# Fitting a nanobody to ferrous iron transport protein A

The chosen site on bacterial ferrous iron transport protein A poses a mixed chemical problem. Its strands and loops set aromatic rings beside charged and polar groups, so a binder has to cover greasy surface without leaving a buried charge or hydrogen-bonding group unpartnered.

The target sequence: MPEPSDATLGQLRGKQVVVRLRTADPDRTWDLNAELASNDHTWLQLRNPRAGQRTFAVRRDMVVDIEPGKSAAGAVAG

The starting nanobody (VHH), 125 residues long: EVQLVESGGGLVQPGGSLRLSCAASGVTSSVLGVGWFRQAPGKGREFVATHTLSDDGYRTNYADSVKGRFTISRDNAGNSVYLQMNSLRAEDTAVYYCLFLIIRSGGLPLLKEYWGQGTQVTVSS

Structure prediction before any mutation:
């Protein structure tokens, strides 16, 4: 599957998202709830308070899908 | 450095049980997920069970082939994860790998997968 477009990431920047990352099993992803803090050509910078206060990076080419999270009404995602 | 050590594998009869353990050492940062994958001869690694961080805590997922027979659990006081395997079948024969999904700390924190060496499970009469 193609990685997310720049337009898609721009729409989601600053928002709670579900990021789906590849695993060793092609039929299975890691489903991560996080804020999309920023992105560039290679990296997404994610934040999740349960994982600490700093952002952490994931490779953009490992992202199978990204979509808005359920915390659009201001609830903190876990 | 993070090291994962699996144990508990072995030879067991069909219908039998085994409990796999995975102990992580060197973990100094957040663990976002833990899980078990397996690899039978000549096949790719197959998802078995995961326990991952979600928006309201942790969520557990199982492959359809093991639901009702296998249970993943985690020691919250330590960095150990377990797989209780009941009603074992010949098709469960594989090398079982634990993995941890951990933020590697440092100047540029990076989410990484850490894998154990594998433990053999053989189900045979």
């Amino acid at each position: 599957m193609p990685e997310p477009s720049d337009a898609t990431l721009g729409q989601l920047r600053g928002k709670q998202v579900v990021v789906r990352l590849r695993t060793a099993d092609p039929d299975r992803t890691w489903d991560l709830n996080a804020e999309l803090a920023s992105n560039d050509h290679t990296w997404l910078q994610l934040r999740n308070p349960r994982a600490g206060q700093r952002t952490f990076a994931v490779r953009r080419d490992m992202v199978v899908d990204i979509e808005p999270g359920k915390s659009a009404a201001g609830a903190v995602a876990g | 450095e993070v090291q994962l050590v699996e144990s508990g594998g072995g030879l067991v009869q069909p219908g039998g049980s085994l409990r796999l353990s995975c102990a992580a050492s060197g973990v100094t940062s957040s663990v976002l997920g833990v899980g078990w994958f397996r690899q039978a001869p000549g096949k790719g690694r197959e998802f078995v069970a995961t326990h991952t961080l979600s928006d309201d805590g942790y969520r557990t997922n199982y492959a359809d082939s093991v639901k009702g027979r296998f249970t993943i659990s985690r020691d919250n006081a330590g960095n150990s994860v377990y797989l209780q395997m009941n009603s074992l079948r010949a098709e469960d024969t594989a090398v079982y790998y634990c993995l941890f999904l951990i933020i590697r700390s440092g100047g540029l924190p990076l989410l990484k997968e850490y894998w154990g060496q594998g433990t053999q499970v053989t189900v045979s009469s």

All structures and shifts in binding described here come from computation, and none has been checked by experiment. Numbering runs sequentially along each chain and follows no antibody scheme. Residues belong to the binder unless marked as the target's. Each step makes one or more replacements in the best design so far, the incumbent.

## 1. Positions 55, 110 and 111

We begin with p.Asp55Ser/p.Leu110Met/p.Leu111Glu. Asp55 in CDR2 rests on target Asn33. In CDR3, Leu110 touches target Trp43 and Ala57, while Leu111 covers target Phe56 and Val58 and pairs its backbone with target Ala57.

Put simply, the variant is predicted to stick far less tightly, and the starting design stays. No reliable pose emerges. A carboxylate on that hydrophobic patch makes Glu111 the natural suspect, though it is not tested alone.

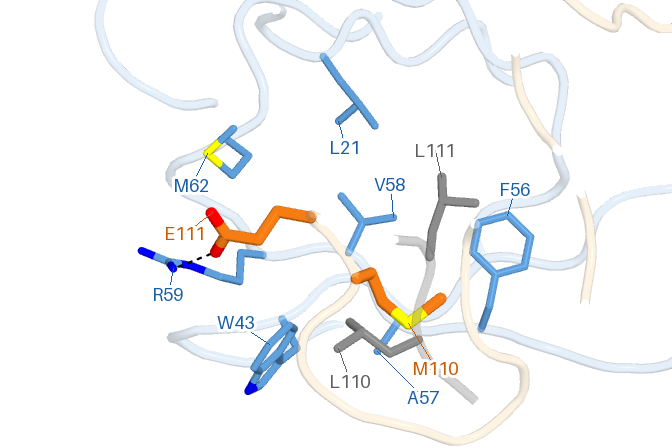
The p.Leu110Met/p.Leu111Glu replacements near target Trp43, Phe56, Ala57 and Val58, with old side chains gray, new ones orange and target residues blue. Throughout, dashed lines are the polar contacts of just the one model drawn; some don't hold up in repeat predictions, and the text doesn't count them.

## 2. Positions 32 and 54

In p.Leu32Pro/p.Ser54Leu, the CDR1 leucine starts against target Ala51 and Phe56, and the CDR2 serine only grazes target Asn33 and Arg50.

The computed verdict is inconsequential, so neither replacement is kept. Pro32 has no persistent contact, while Leu54 settles against target Asn33. Loss and gain may cancel, or both may be minor.

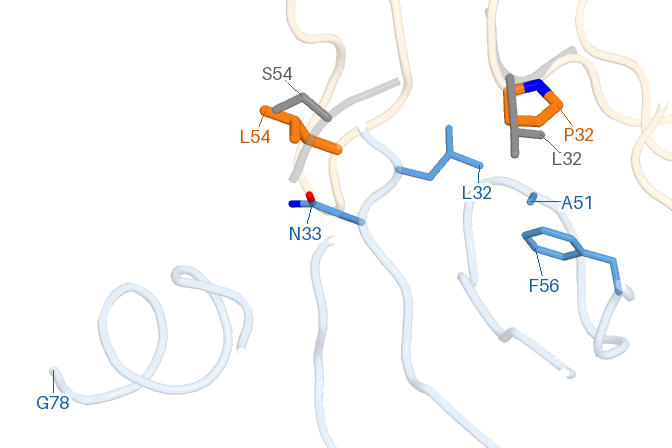
The p.Leu32Pro/p.Ser54Leu replacements among target Leu32, Asn33, Ala51 and Phe56.

## 3. Position 109

Next is p.Pro109Asp in CDR3. The proline lies against target Arg54 and Phe56, its backbone hydrogen-bonded to that of target Ala57.

This variant is expected to bind more strongly and becomes the incumbent. Asp109 keeps the backbone bond and ring contact and adds a salt bridge to target Arg54. That charge pairing probably explains the gain, even though Leu110 slips off target Ala57.

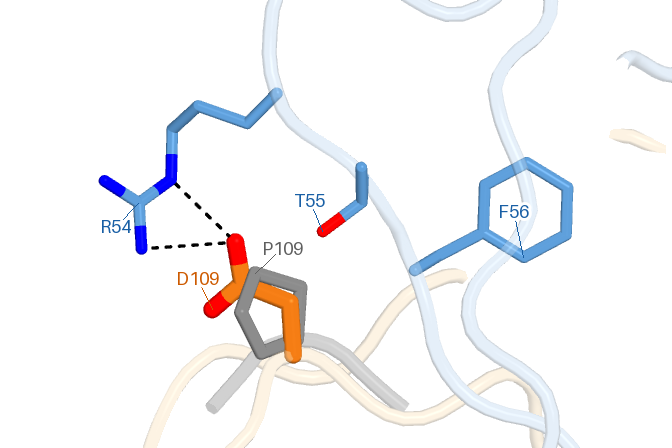
The p.Pro109Asp replacement beside target Arg54, Thr55 and Phe56.

## 4. Positions 32, 57 and 109

With p.Leu32Ile/p.Gly57Ser/p.Asp109Tyr, we change the leucine on target Ala51 and Phe56, a CDR2 glycine that brushes target Arg50, and the aspartate paired with target Arg54.

The modelled interface is likely worse than the incumbent's, and the variant is dropped. Ile32 meets target Leu32 and Phe56, Ser57 stays marginal, and Asp56 gains a backbone hydrogen bond with target Arg50. Tyr109 lies against target Arg54 without a salt bridge, a plausible but unisolated cause.

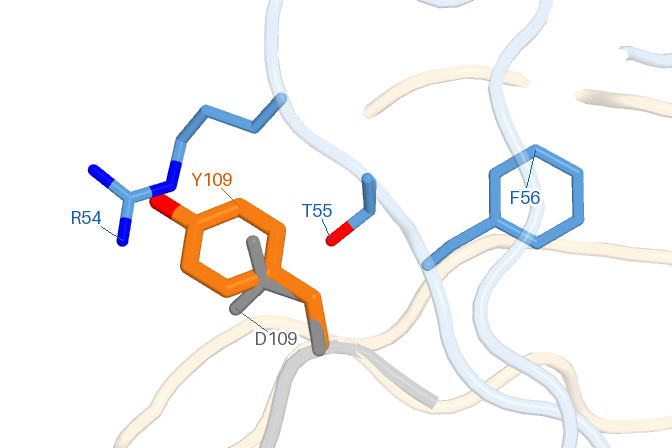
The p.Asp109Tyr replacement beside target Arg54, Thr55 and Phe56.

## 5. Position 55

The replacement p.Asp55Ala trims the CDR2 side chain resting on target Asn33.

The binder is predicted to stick much as before, so the incumbent stands. Ala55 trades that contact for a backbone hydrogen bond with target Arg50, and Leu108 reaches target Ala57. The carboxylate seems dispensable.

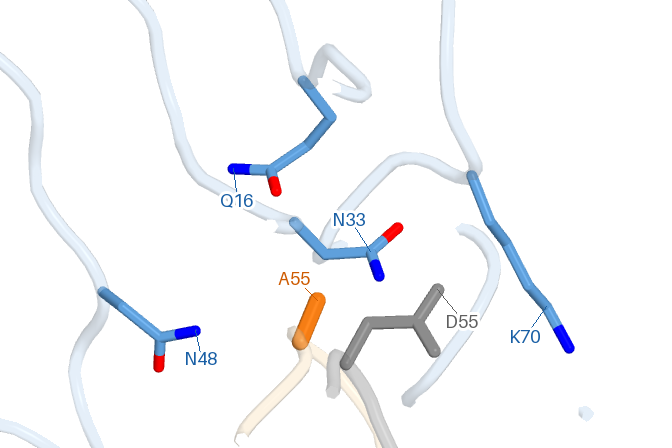
The p.Asp55Ala replacement near target Gln16, Asn33 and Asn48.

## 6. Position 110

Here p.Leu110Val shortens the CDR3 residue that leans on target Trp43.

The computed verdict is beneficial, and Val110 is carried forward. It touches the same ring, while Asp55 picks up a backbone hydrogen bond with target Arg50. Valine favors extended backbone and may steady this stretch, but the contacts give no clear explanation.

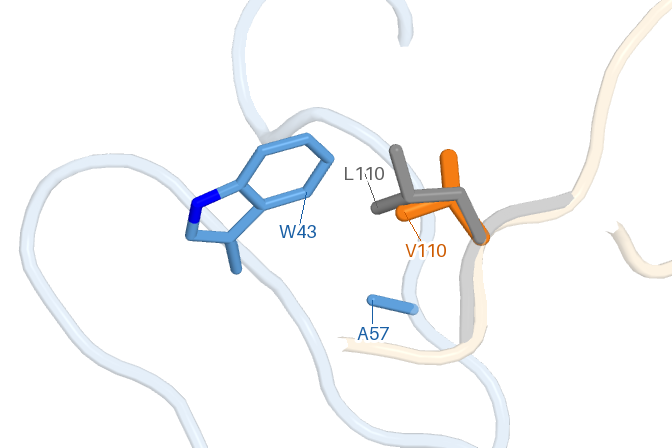
The p.Leu110Val replacement with target Trp43 and Ala57.

## 7. Positions 53, 103 and 109

Three aromatics enter with p.Leu53Tyr/p.Ile103Phe/p.Asp109Tyr. Leu53 in CDR2 contacts target Asn48, Arg50 and Ala51, Ile103 in CDR3 sits on target Phe56, and Asp109 bonds to target Arg54 and Ala57.

Predicted binding falls far below that of the incumbent, which remains. The variant finds no dependable placement. Crowding and removal of the salt bridge could both contribute, and we cannot separate them.

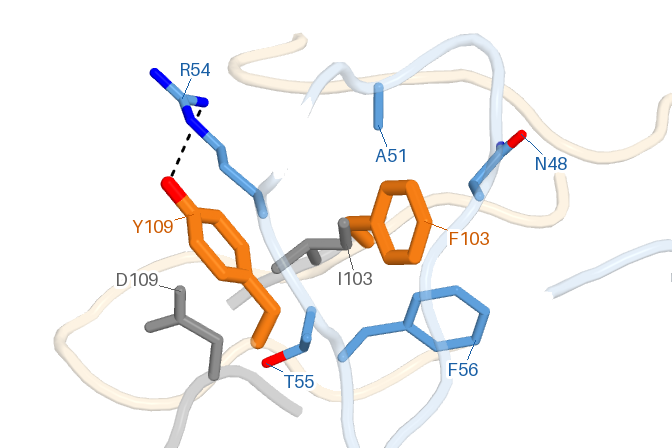
The p.Ile103Phe/p.Asp109Tyr replacements near target Ala51, Arg54 and Phe56.

## 8. Positions 52, 54 and 108

Now comes p.Thr52Val/p.Ser54Asn/p.Leu108Ile. In CDR2, Thr52 lies on target Trp30 and Ser54 skims target Asn33, Asn48 and Arg50. Leu108 in CDR3 touches target Trp43 and Ala57.

The modelled interface is likely better, and all three join the incumbent. Val52 stays on target Trp30 and Asn54 engages target Asn33, although Ile108 holds no regular contact and Leu53 leaves target Asn48. A methyl in place of a hydroxyl should suit the indole, but the credit belongs to the set.

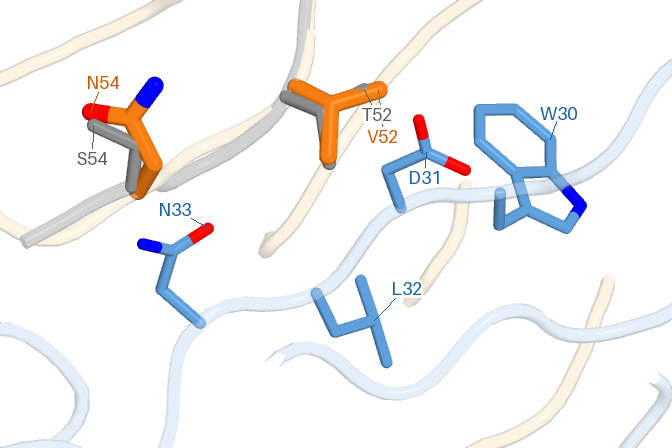
The p.Thr52Val/p.Ser54Asn replacements along target Trp30, Asp31, Leu32 and Asn33.

## 9. Position 111

The replacement p.Leu111Pro alters the residue that covers target Phe56 and Val58 and pairs with the backbone of target Ala57.

This binder is expected to hold far less tightly and is set aside. Pro111 still touches both side chains, but it has no amide hydrogen, and the backbone bond disappears. Framework Phe37 also loses target Thr23, Ala24 and Asp25, although Glu113 gains packing on target Trp30. The strand pairing probably helps seat the whole nanobody.

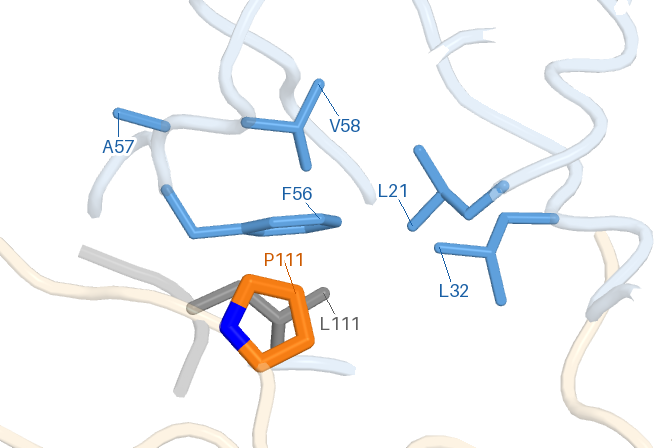
The p.Leu111Pro replacement near target Phe56, Ala57 and Val58.

## 10. Positions 30 and 34

Both halves of p.Ser30Asp/p.Val34Pro fall in CDR1. Ser30 touches target Ala51 and hydrogen-bonds to its backbone, while Val34 has no lasting target contact.

The computed verdict is strongly detrimental, leaving the incumbent unchanged. No trustworthy complex forms in the model. Aspartate may be unable to stand in for a hydroxyl donor, or proline may distort the base of the loop.

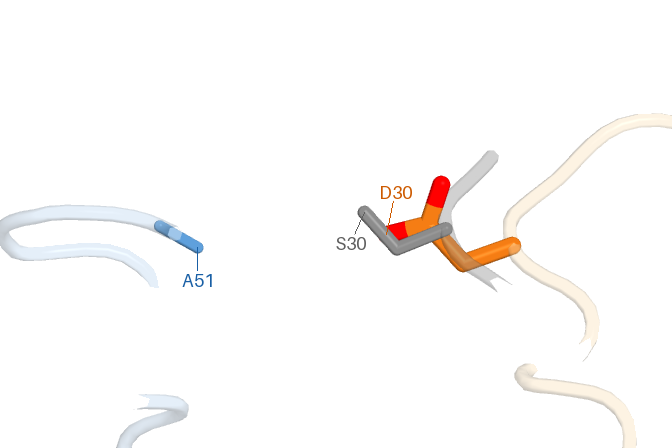
The p.Ser30Asp replacement next to target Ala51.

## 11. Positions 55 and 105

In p.Asp55Ala/p.Ser105Arg, the aspartate touches target Asn33 and makes a backbone hydrogen bond with target Arg50. The CDR3 serine has no regular partner.

The variant is predicted to bind more strongly and takes over as incumbent. Ala55 keeps its bond to target Arg50 and pairs backbones with target Asn33, to which Asp56 now hydrogen-bonds too. Arg105 sits near the like charge of target Arg54, which hardly explains a gain. The new CDR2 bonds may be responsible, but Ala55 alone was neutral in an earlier background, so the attribution stays open.

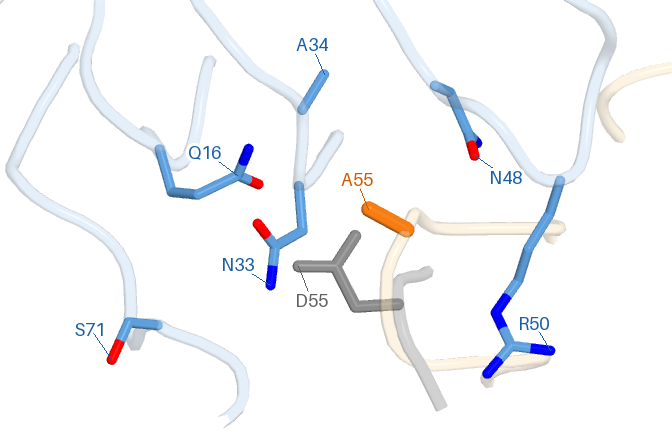
The p.Asp55Ala replacement near target Asn33, Ala34, Asn48 and Arg50.

## 12. Position 113

With p.Glu113Gln, we neutralize the CDR3 residue that hydrogen-bonds to target Trp30.

The modelled interface is likely worse, so glutamate stays. Gln113 retains the bond and adds one to the backbone of target Arg22, while Phe37 loses target Ala24 and Arg105 moves away from target Arg54. The contacts do not account well for the decline, though a carboxylate may be the better acceptor for the indole NH.

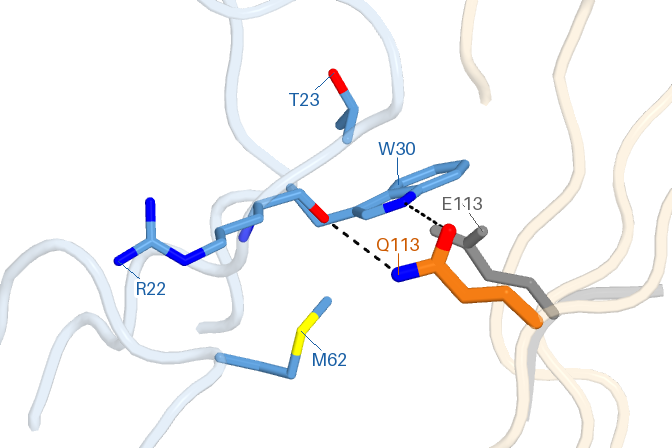
The p.Glu113Gln replacement near target Arg22, Thr23 and Trp30.

## 13. Position 52

The replacement p.Val52Ser puts a small polar side chain where valine presses on target Trp30.

It is predicted to loosen the binder's grip and is not kept. Ser52 only grazes target Trp30 and Asp31, and Asn54 loses a hydrogen bond to the latter's backbone, although Ser30 regains packing on target Ala51. Threonine and valine both reach the indole, suggesting that their branched bulk matters.

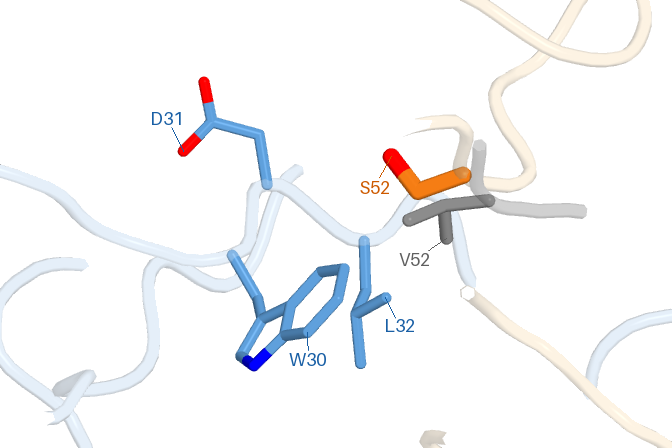
The p.Val52Ser replacement beside target Trp30, Asp31 and Leu32.

## 14. Position 55

In p.Ala55Ser, a hydroxyl is added to a residue whose backbone bonds to target Asn33 and Arg50.

The computed effect is inconsequential, and alanine remains. Ser55 keeps those bonds and adds others to target Gln16 and the backbone of target Asn33. These may merely replace bonds to water.

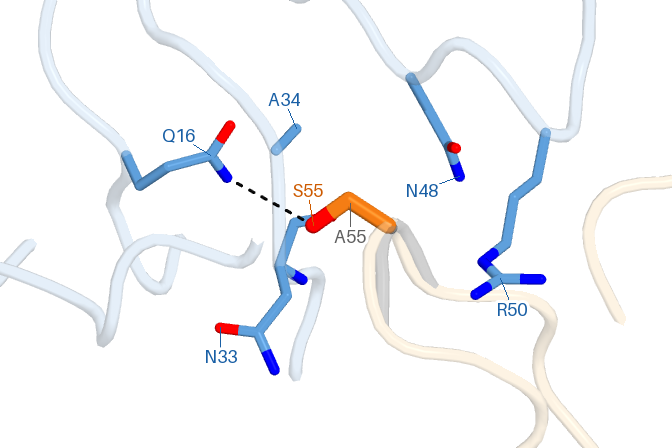
The p.Ala55Ser replacement near target Gln16, Asn33 and Arg50.

## 15. Positions 57 and 108

The pair p.Gly57Val/p.Ile108Leu changes the glycine at the fringe of target Arg50 and the isoleucine that now touches target Trp43.

Binding is expected to be weaker than for the incumbent, which stays. Leu108 reaches target Trp43 and Ala57, and Val57 makes no consistent contact. Ser30 gains packing on target Ala51, but Leu32 leaves target Leu32, and Leu53 and Ala55 lose backbone bonds to target Asn48 and Asn33, respectively. Valine may strain a turn that needs glycine, though this is not isolated.

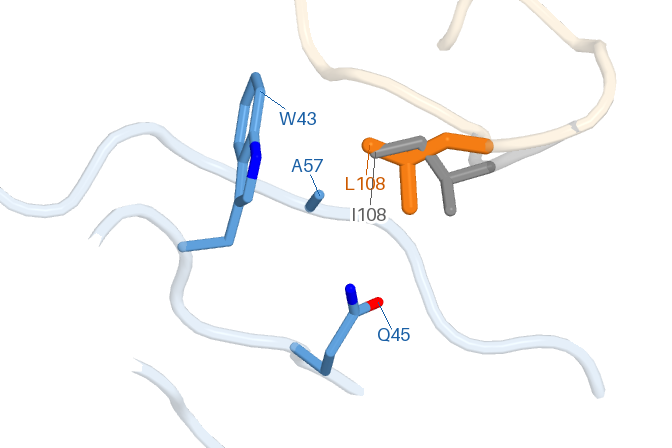
The p.Ile108Leu replacement near target Trp43, Gln45 and Ala57.

## 16. Position 103

The replacement p.Ile103Leu moves a branch point in the side chain lying on target Phe56.

The modelled interface is likely worse, and isoleucine is retained. Leu103 still meets the ring, but Leu32 shifts from target Leu32 to target Ala51, and Asp56 loses its bond to target Asn33. The fit here appears sensitive to shape.

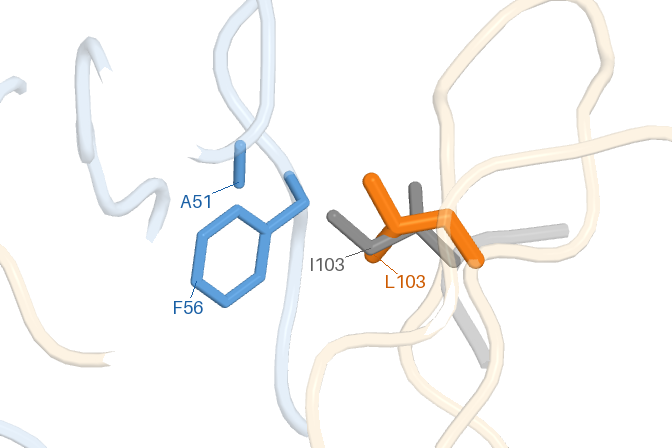
The p.Ile103Leu replacement with target Ala51 and Phe56.

## 17. Positions 99 and 103

In p.Leu99Tyr/p.Ile103Val, both CDR3 residues start on aromatic rings, Leu99 on target Trp30 and Ile103 on target Phe56.

The pair is predicted to weaken binding greatly and is discarded. Both contacts persist, and Tyr99 even hydrogen-bonds to target Trp30. Among other shifts, Phe37 loses target Ala24 and Asp56 loses target Asn33. Tyrosine may be too bulky, valine too short, or both.

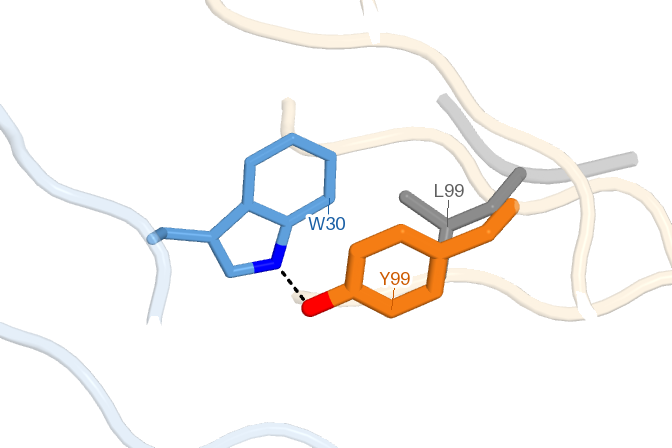
The p.Leu99Tyr replacement against target Trp30.

## What this target wants from a binder

The best design comes from step 11 and carries p.Thr52Val/p.Ser54Asn/p.Asp55Ala/p.Ser105Arg/p.Leu108Ile/p.Pro109Asp/p.Leu110Val. It is predicted to bind far better than the start, with a confidently modelled interface.

Its sequence: EVQLVESGGGLVQPGGSLRLSCAASGVTSSVLGVGWFRQAPGKGREFVATHVLNADGYRTNYADSVKGRFTISRDNAGNSVYLQMNSLRAEDTAVYYCLFLIIRRGGIDVLKEYWGQGTQVTVSS

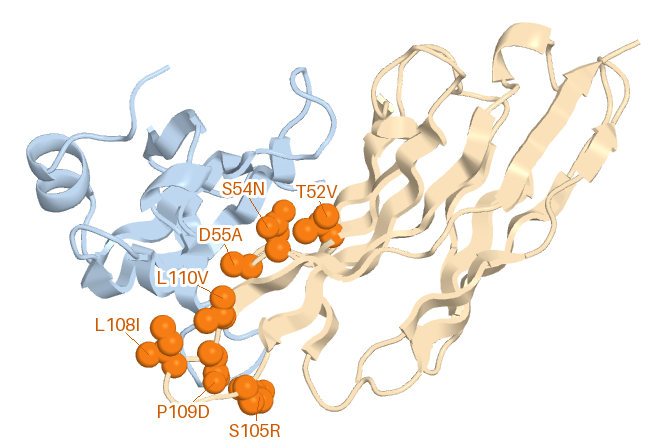
The whole final complex, with the target pale blue, the binder pale orange and side chains that differ from the start as orange spheres.

The predictions favor closely fitted, mostly aliphatic side chains on the target's rings: Thr50, Val52, Leu99 and Leu101 on target Trp30, Ile103 and Leu111 on target Phe56, and Ile108 and Val110 on target Trp43. Framework Phe37, Arg45, Phe47 and Trp115 cover the target loop around Ala24, though none was varied.

Among polar contacts, they favor acids at 109, facing target Arg54, and at 113, facing target Trp30, along with backbone pairing from 109 and 111 to target Ala57. CDR2 bonds to target Asn33 through residues 54 to 56, and either alanine or serine serves at 55.

They disfavor proline at 111, serine at 52, leucine at 103 and glutamine at 113. Glutamate at 111, added aromatics, and changes to Ser30, Val34 or Gly57 also warrant caution, although these were tried only in combination. Extra hydrogen bonds are no guarantee of better predicted binding, and preserving the existing fit appears to matter more.